# Side-chain changes in a nanobody against a plasmid-related protein

A loop proline lies between several aromatic side chains of the nanobody (VHH) in the modelled site on the target, a plasmid-related protein from Pseudomonadota. All structures and outcomes here are computed, so they are predictions of binding and not measurements.

Target sequence: METSATEKWLADKFKSPLLRMADLAEVLYRSEDGLRVSLYRDCELSQRLNAARVKIGRRVYFRIQDVARILDEGVQ

Starting binder: QLQLVESGGGLVQAGGSLRLSCTASGSTYDAGWFRQGPGKEREFVAYIFLSTGGNYYADSVKGRFTISRDNAKNTLYLQMNSLKSEDTAVYYCAAIWLANFEEFVWGKGTRVTVSS

Modelled complex:
């Protein structure tokens, strides 16, 4: 199965299948703190981002596969 | 609790091959291999997304390493070919438990030493 162009771009840019909060903030053109606050809002974007979220220890990451899908499909 | 047990590490000559295995105590979602070389931070090596089977590799191992998964056996593999001295590290298996998406679980690691 082929990986999307957006997913490849994310992987090449960040050298990882998982984005840190700071990486995702950069992709979404937001501050890291602003992104963190946004994840508490009840809207389509935050719901999709929270579904992309995984934890390693106390650190939060976002799967590039899901982030790429969000970027490609857009948010209403 | 998901538990991961790595095996297959050892001493191998440069240019040689090894196959690492990681057996999980339950079904996993995403899974991958990370490594930590002497005096270095743990780094991503290979990763597989369950949903599409999309595979990712660090640039330093592309074309030489292959990640694969046997879901029936709850086992993740890393085939390592054309090994180089810079591949010397402790290799860690990591996975997301299918019953709990929020957290990666790590194995205790298996040592790979590549002699010149």
């Amino acid at each position: 199965m082929e990986t999307s162009a957006t997913e490849k771009w994310l992987a090449d840019k960040f050298k990882s299948p998982l984005l840190r909060m700071a990486d995702l903030a950069e992709v979404l053109y937001r501050s890291e703190d602003g992104l963190r606050v946004s994840l508490y809002r009840d809207c389509e974007l935050s719901q999709r981002l929270n579904a992309a979220r995984v934890k390693i220890g106390r650190r939060v990451y976002f799967r590039i596969q899901d982030v790429a899908r969000i970027l490609d499909e857009g948010v209403q | 609790q998901l538990q991961l047990v790595e095996s297959g590490g050892g001493l191998v000559q440069a240019g040689g091959s090894l196959r690492l295995s990681c057996t999980a105590s339950g079904s996993t979602y995403d899974a991958g291999w990370f490594r930590q070389g002497p005096g270095k931070e743990r780094e991503f090596v290979a990763y597989i997304f369950l949903s599409t089977g999309g595979n990712y590799y660090a640039d330093s191992v592309k074309g030489r390493f292959t990640i694969s998964r046997d879901n029936a056996k709850n086992t993740l593999y890393l085939q390592m070919n054309s090994l180089k001295s810079e591949d010397t590290a402790v290799y860690y298996c990591a996975a997301i438990w299918l019953a709990n998406f929020e957290e990666f679980v790590w194995g205790k690691g298996t040592r790979v030493t590549v002699s010149s």

Residues are numbered sequentially along each chain, without an antibody numbering scheme. Each trial changes the reference, which is the best design so far and initially the starting binder.

## Trial 1: Tyr56Lys

Lysine replaces binder Tyr56, which hydrogen-bonds to target Glu7 and packs against Glu7, Ala11, Pro17 and Ile64. The change is predicted to be deleterious, and the variant cannot be placed reliably on the target. Although lysine could pair with Glu7, its flexible, charged chain is probably a poor cover for the neighbouring nonpolar residues.

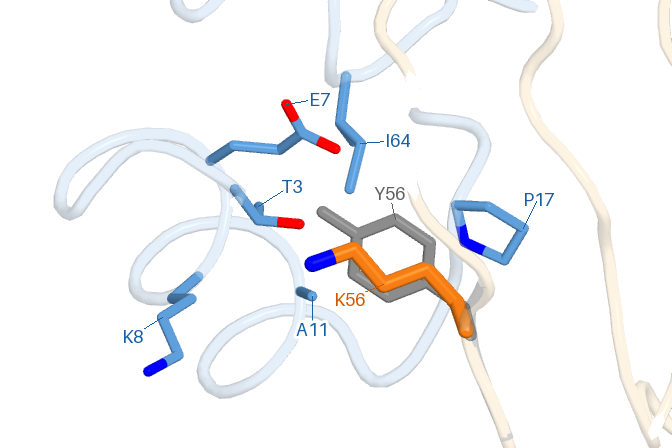
Tyr56Lys is overlaid on the reference pose, with the old side chain gray, the new one orange, and target residues including Glu7, Ala11, Pro17 and Ile64 blue. Each close-up shows one of several predicted models, with close polar atoms joined by dashes; the description keeps to bonds found in a majority of the models.

## Trial 2: Tyr47Met

Binder Tyr47, which rests on the target loop at Pro17 and Leu18, becomes methionine. The variant scores below the reference. Its position on the target is uncertain, but the result suggests that hydrophobicity alone does not substitute for a flat ring against this loop.

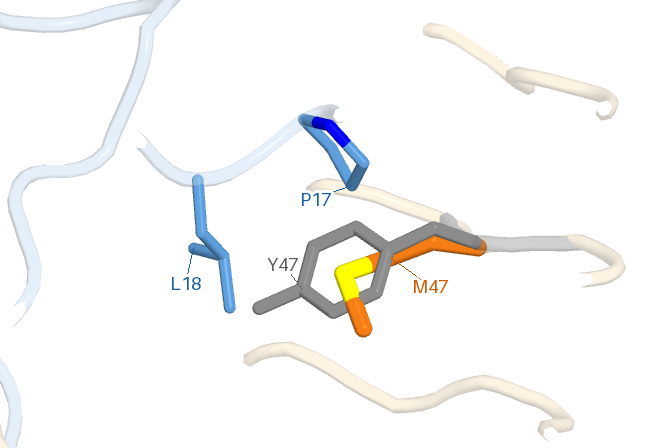
Tyr47Met is superimposed on the reference pose beside target Pro17 and Leu18.

## Trial 3: Phe49Gln

Glutamine takes the place of binder Phe49, whose ring contacts target Pro17, Arg63, Ile64 and Gln65. This change is predicted to be deleterious. No dependable arrangement of the complex emerges, and a polar amide is likely ill suited to a space bordered by proline and isoleucine.

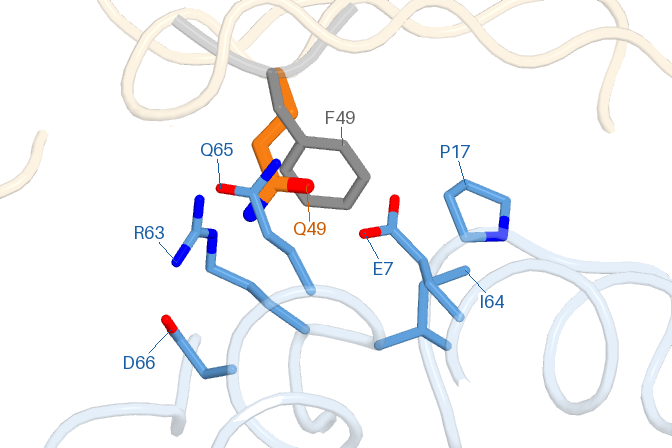
Phe49Gln is laid onto the reference pose near target Pro17, Arg63, Ile64 and Gln65.

## Trial 4: Thr52Asn

Binder Thr52 lies against target Met1 and hydrogen-bonds to Gln65. Changing it to asparagine is predicted to be neutral, and the reference keeps threonine. Asn52 only grazes Met1 and lacks the hydrogen bond. Elsewhere, binder Phe34 gains contact with target Ile56, while binder Asp59 loses its salt bridge to target Lys15. These shifts may offset one another, or the threonine contacts may contribute little.

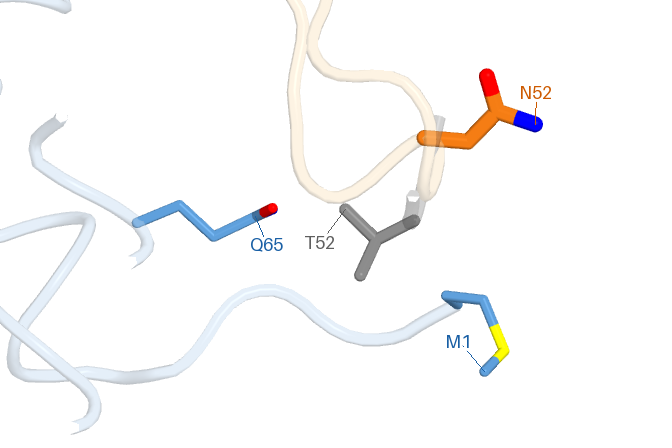
Thr52Asn is shown with target Met1 and Gln65.

## Trial 5: Tyr47Pro

Proline replaces the binder's Tyr47, removing the ring that meets target Pro17 and Leu18. The result scores below the reference and has no well-defined pose. Proline probably cannot reach across the loop, and its constrained backbone may also distort the nanobody strand.

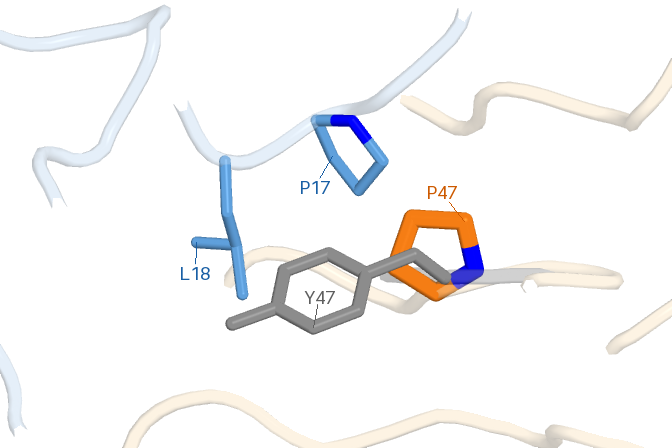
Tyr47Pro is overlaid on the reference pose next to target Pro17 and Leu18.

## Trial 6: Glu102Asn

Binder Glu102, whose main chain hydrogen-bonds to that of Lys55 in a target strand, becomes asparagine. The change is predicted to be beneficial and is carried forward. Asn102 makes the same backbone bond, so the contacts do not explain the gain. A shorter, uncharged side chain may be easier to accommodate at the strand edge.

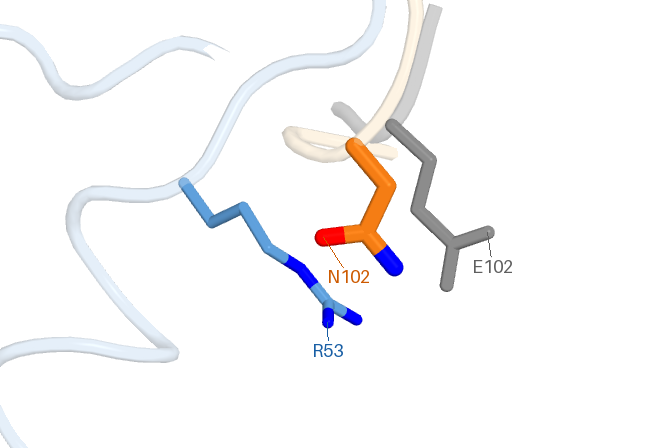
Glu102Asn is shown near target Arg53.

## Trial 7: Gly54Gln

Glutamine is introduced at binder Gly54, which makes only marginal contact with target Thr3. This variant scores above the reference and replaces it. Gln54 both packs against Thr3 and hydrogen-bonds to it, while binder Thr52 loses its bond to target Gln65. The added reach toward the target's N-terminal loop appears to outweigh that loss.

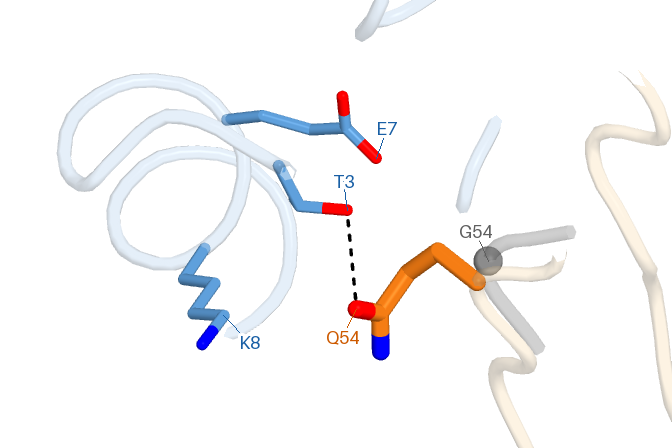
Gly54Gln appears with target Thr3, Glu7 and Lys8.

## Trial 8: Tyr47Arg

Binder Tyr47, still seated on target Pro17 and Leu18, is changed to arginine. The variant scores far below the reference, and its contacts cannot be assigned with confidence. Exchanging an aromatic ring for a charged group plausibly sacrifices packing and makes it costly to shed water against this nonpolar loop.

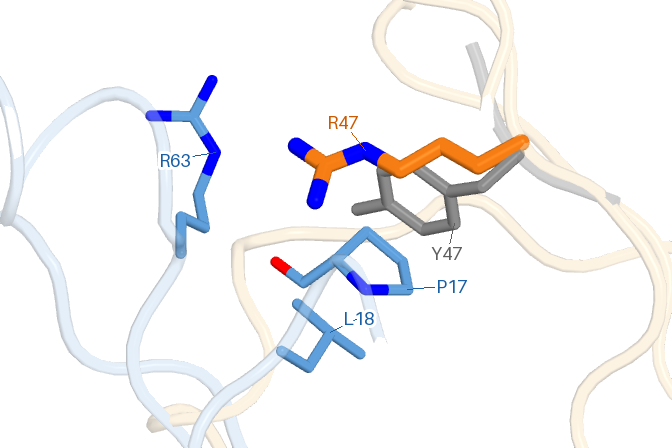
Tyr47Arg is superimposed on the reference pose with target Pro17, Leu18 and Arg63.

## Trial 9: Phe49Val

Valine replaces binder Phe49, which spans target Pro17, Arg63, Ile64 and Gln65. The change is predicted to be strongly deleterious. Val49 reaches only Gln65. Binder Asp30 trades its salt bridge with target Arg63 for a hydrogen bond to Gln65, and binder Ser51 loses its own bond to Gln65. Binder Thr52 moves from target Met1 to Thr3, and binder Asn102 gains a bond to the backbone of target Asn50. Valine seems too small to fill the space and hold the surrounding contacts in place.

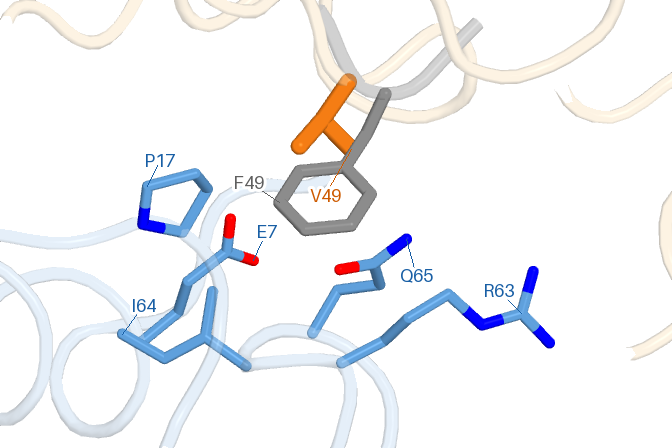
Phe49Val is shown among target Glu7, Pro17, Arg63, Ile64 and Gln65.

## Trial 10: Ala31Met

Binder Ala31, which has no persistent contact with the target, becomes methionine. Predicted to be beneficial, the change joins Glu102Asn and Gly54Gln in the reference. Met31 forms no lasting target contact either, leaving the gain unexplained. It might support the binder loop that carries Asp30.

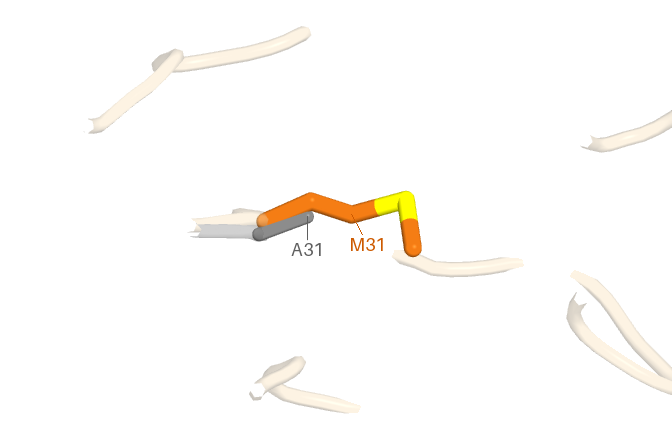
Ala31Met is shown with no target residue close enough to draw.

## Trial 11: Asn55Thr

Threonine replaces binder Asn55, which does not consistently touch the target. The variant scores about level with the reference and is not carried forward. Thr55 likewise has no regular partner, which may be why exchanging these small polar residues matters little.

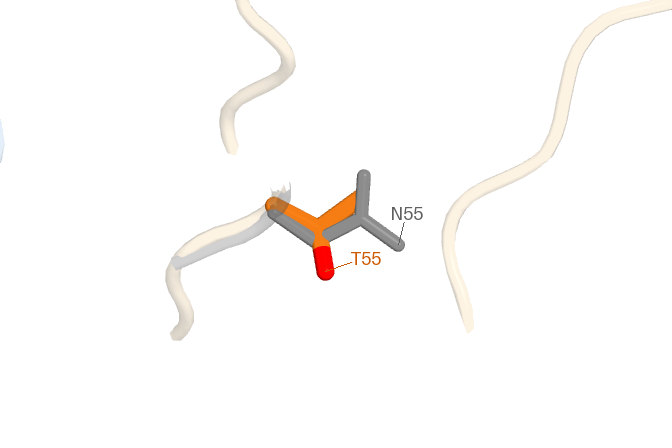
Asn55Thr appears without any target residue in drawing range.

## Trial 12: Glu103Asn

Binder Glu103, which just brushes target Lys55, is changed to asparagine. This is predicted to be deleterious. Asn103 touches Lys55 just as lightly, so direct contacts do not account for the decline. One possibility is the loss of longer-range attraction between glutamate and lysine.

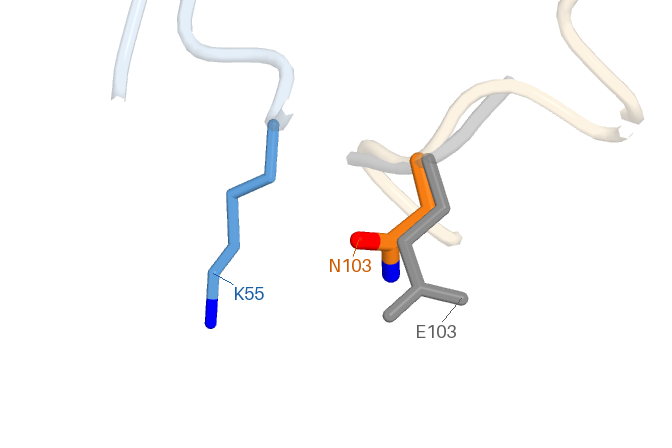
Glu103Asn is shown beside target Lys55.

## Trial 13: Phe49Ser

In the current reference, binder Phe49 contacts target Glu7 as well as Pro17, Arg63, Ile64 and Gln65. With serine in its place, the design scores far below the reference. Ser49 merely skims Glu7 and Gln65. Target Arg63 loses its packing with binder Tyr29 and its salt bridge with Asp30, and binder Phe44 leaves target Ser16. New contacts link binder Asp30, Tyr56 and the Phe101 backbone to target Gln65, Pro17 and Arg63, respectively, but apparently cannot make up for the missing ring.

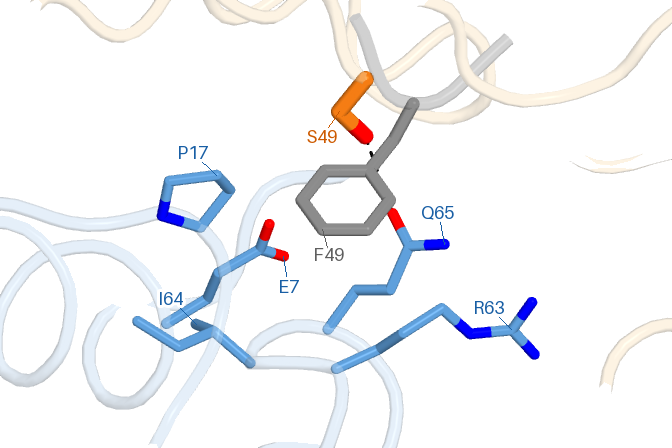
Phe49Ser is drawn with target Glu7, Pro17, Arg63, Ile64 and Gln65.

## Trial 14: Asp30Asn

Asparagine replaces binder Asp30, the salt-bridge partner of target Arg63. The change is predicted to be strongly deleterious and leaves the binder without a reliable placement. Because asparagine keeps nearly the shape of aspartate, the negative charge is the likely requirement.

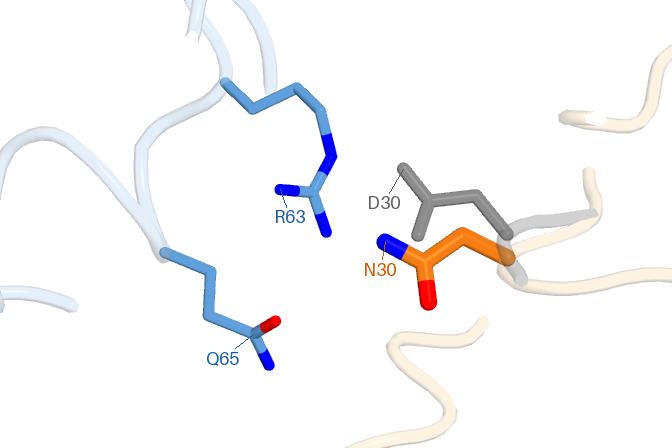
Asp30Asn is laid onto the reference pose beside target Arg63 and Gln65.

## Trial 15: Tyr56Ile

Binder Tyr56, now packed against target Glu7, Ala11 and Ile64 and still hydrogen-bonded to Glu7, becomes isoleucine. The variant scores far below the reference, with its contacts left uncertain. Isoleucine is hydrophobic, but it probably covers too little of this helical surface, and its side chain cannot hydrogen-bond to Glu7.

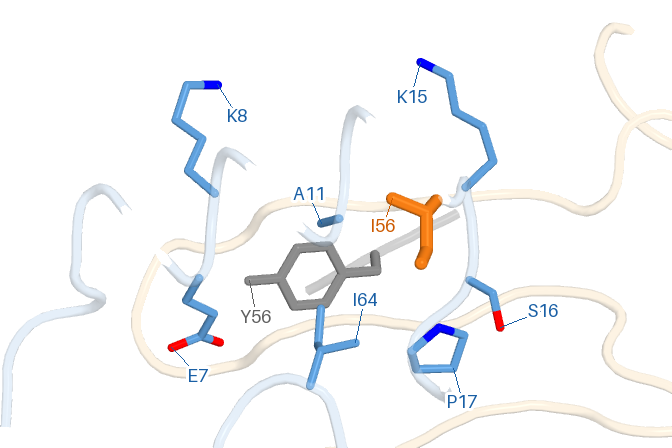
Tyr56Ile is shown with target residues including Glu7, Ala11, Pro17 and Ile64.

## Trial 16: Phe49Gln

Glutamine is tested again at binder position 49, this time in the updated reference, where phenylalanine meets target Glu7, Pro17, Arg63, Ile64 and Gln65. Here it is predicted to be strongly deleterious. Gln49 hydrogen-bonds to Glu7 and Gln65 but packs only against Gln65. Binder Tyr29, Asp30 and Phe44 lose the same contacts as with serine, while binder Tyr56, Phe101 and Asn102 gain contacts with target Pro17, Arg63 and Asn50, respectively. The new hydrogen bonds seem a poor exchange for the ring's packing and the Arg63 salt bridge.

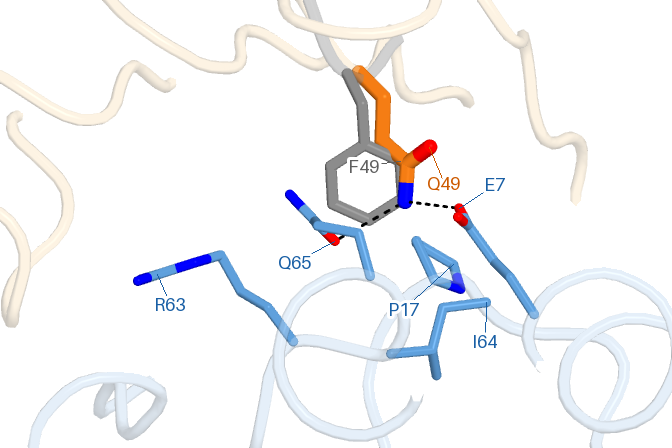
Phe49Gln appears among target Glu7, Pro17, Arg63, Ile64 and Gln65.

## Trial 17: Phe49Trp

Tryptophan replaces binder Phe49 in the space bounded by target Glu7, Pro17, Arg63, Ile64 and Gln65. This design scores far below the reference, and no trustworthy pose is obtained. The larger ring may not fit, which, taken with the other substitutions, suggests that size and shape matter alongside nonpolar character.

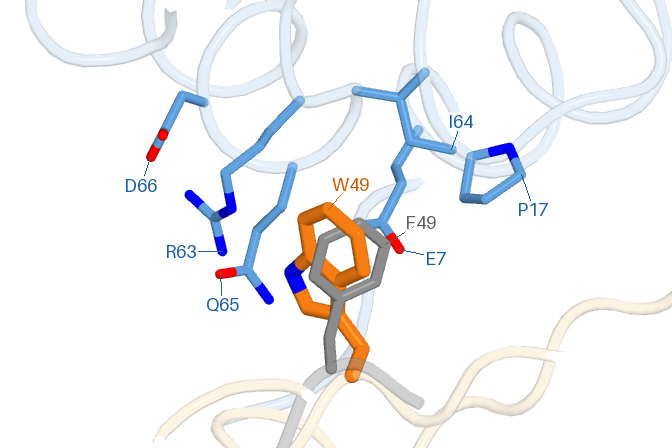
Phe49Trp is overlaid on the reference pose near target Glu7, Pro17 and Arg63 through Asp66.

## Trial 18: Tyr56Thr

Binder Tyr56, with its hydrogen bond to target Glu7 and its packing across Glu7, Ala11 and Ile64, is changed to threonine. The change is predicted to be strongly deleterious, and the geometry of the complex is unresolved. Threonine retains a hydroxyl but is presumably too short to serve. Like lysine and isoleucine, it lacks tyrosine's combination of a broad ring and a polar tip.

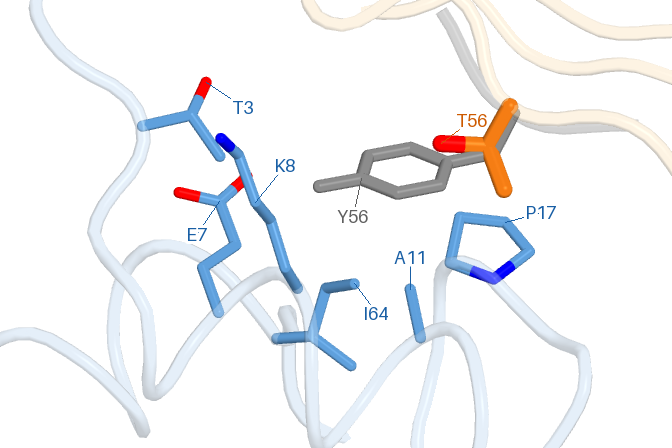
Tyr56Thr is drawn with target residues including Glu7, Ala11, Pro17 and Ile64.

## Glu102Asn, Gly54Gln and Ala31Met together

The best design carries these three changes. It scores far above the starting binder, and its interface is predicted with confidence.

Final binder: QLQLVESGGGLVQAGGSLRLSCTASGSTYDMGWFRQGPGKEREFVAYIFLSTGQNYYADSVKGRFTISRDNAKNTLYLQMNSLKSEDTAVYYCAAIWLANFNEFVWGKGTRVTVSS

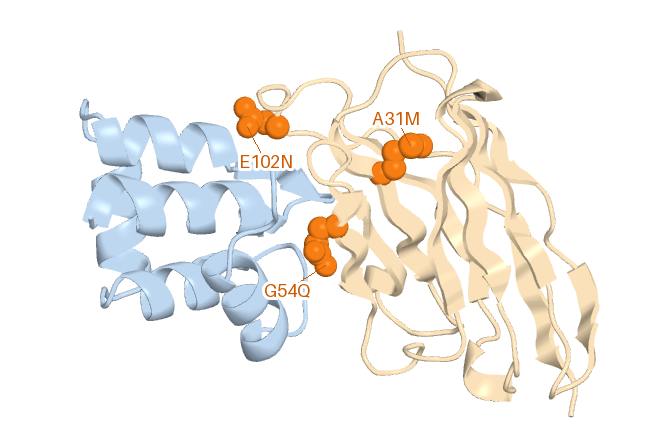
The final complex is shown with the target pale blue, the binder pale orange, and the changed side chains Met31, Gln54 and Asn102 as orange spheres.

## What the predictions favor against this target

The predictions favor an aromatic cluster over the target's Pro17 loop and nearby helices. Binder Tyr47 covers target Pro17 and Leu18, binder Phe49 fits between target Pro17 and residues 63 to 65, and binder Tyr56 lies on target Ala11 and Ile64 while hydrogen-bonding to Glu7. Beside this cluster, a negative charge at binder position 30 is favored for pairing with target Arg63.

The modelled interface extends to a target strand, where binder Phe34, Phe104 and Trp106 pack around target Ile56. Salt bridges also join binder Glu41 and Asp59 to target Arg59 and Lys15, respectively. None of these binder positions is varied, so their individual weight is unknown.

Predicted gains come from outside the cluster: glutamine at binder position 54 reaching target Thr3, asparagine at binder position 102 retaining the backbone bond to target Lys55, and methionine at binder position 31, whose role is unclear. Binder positions 52 and 55 each tolerate the one small polar replacement tested.

The predictions argue against replacing the rings at binder positions 47, 49 and 56 with aliphatic, polar or charged side chains, against enlarging Phe49 to tryptophan, and against removing the charge of binder Asp30 or, to a lesser degree, Glu103.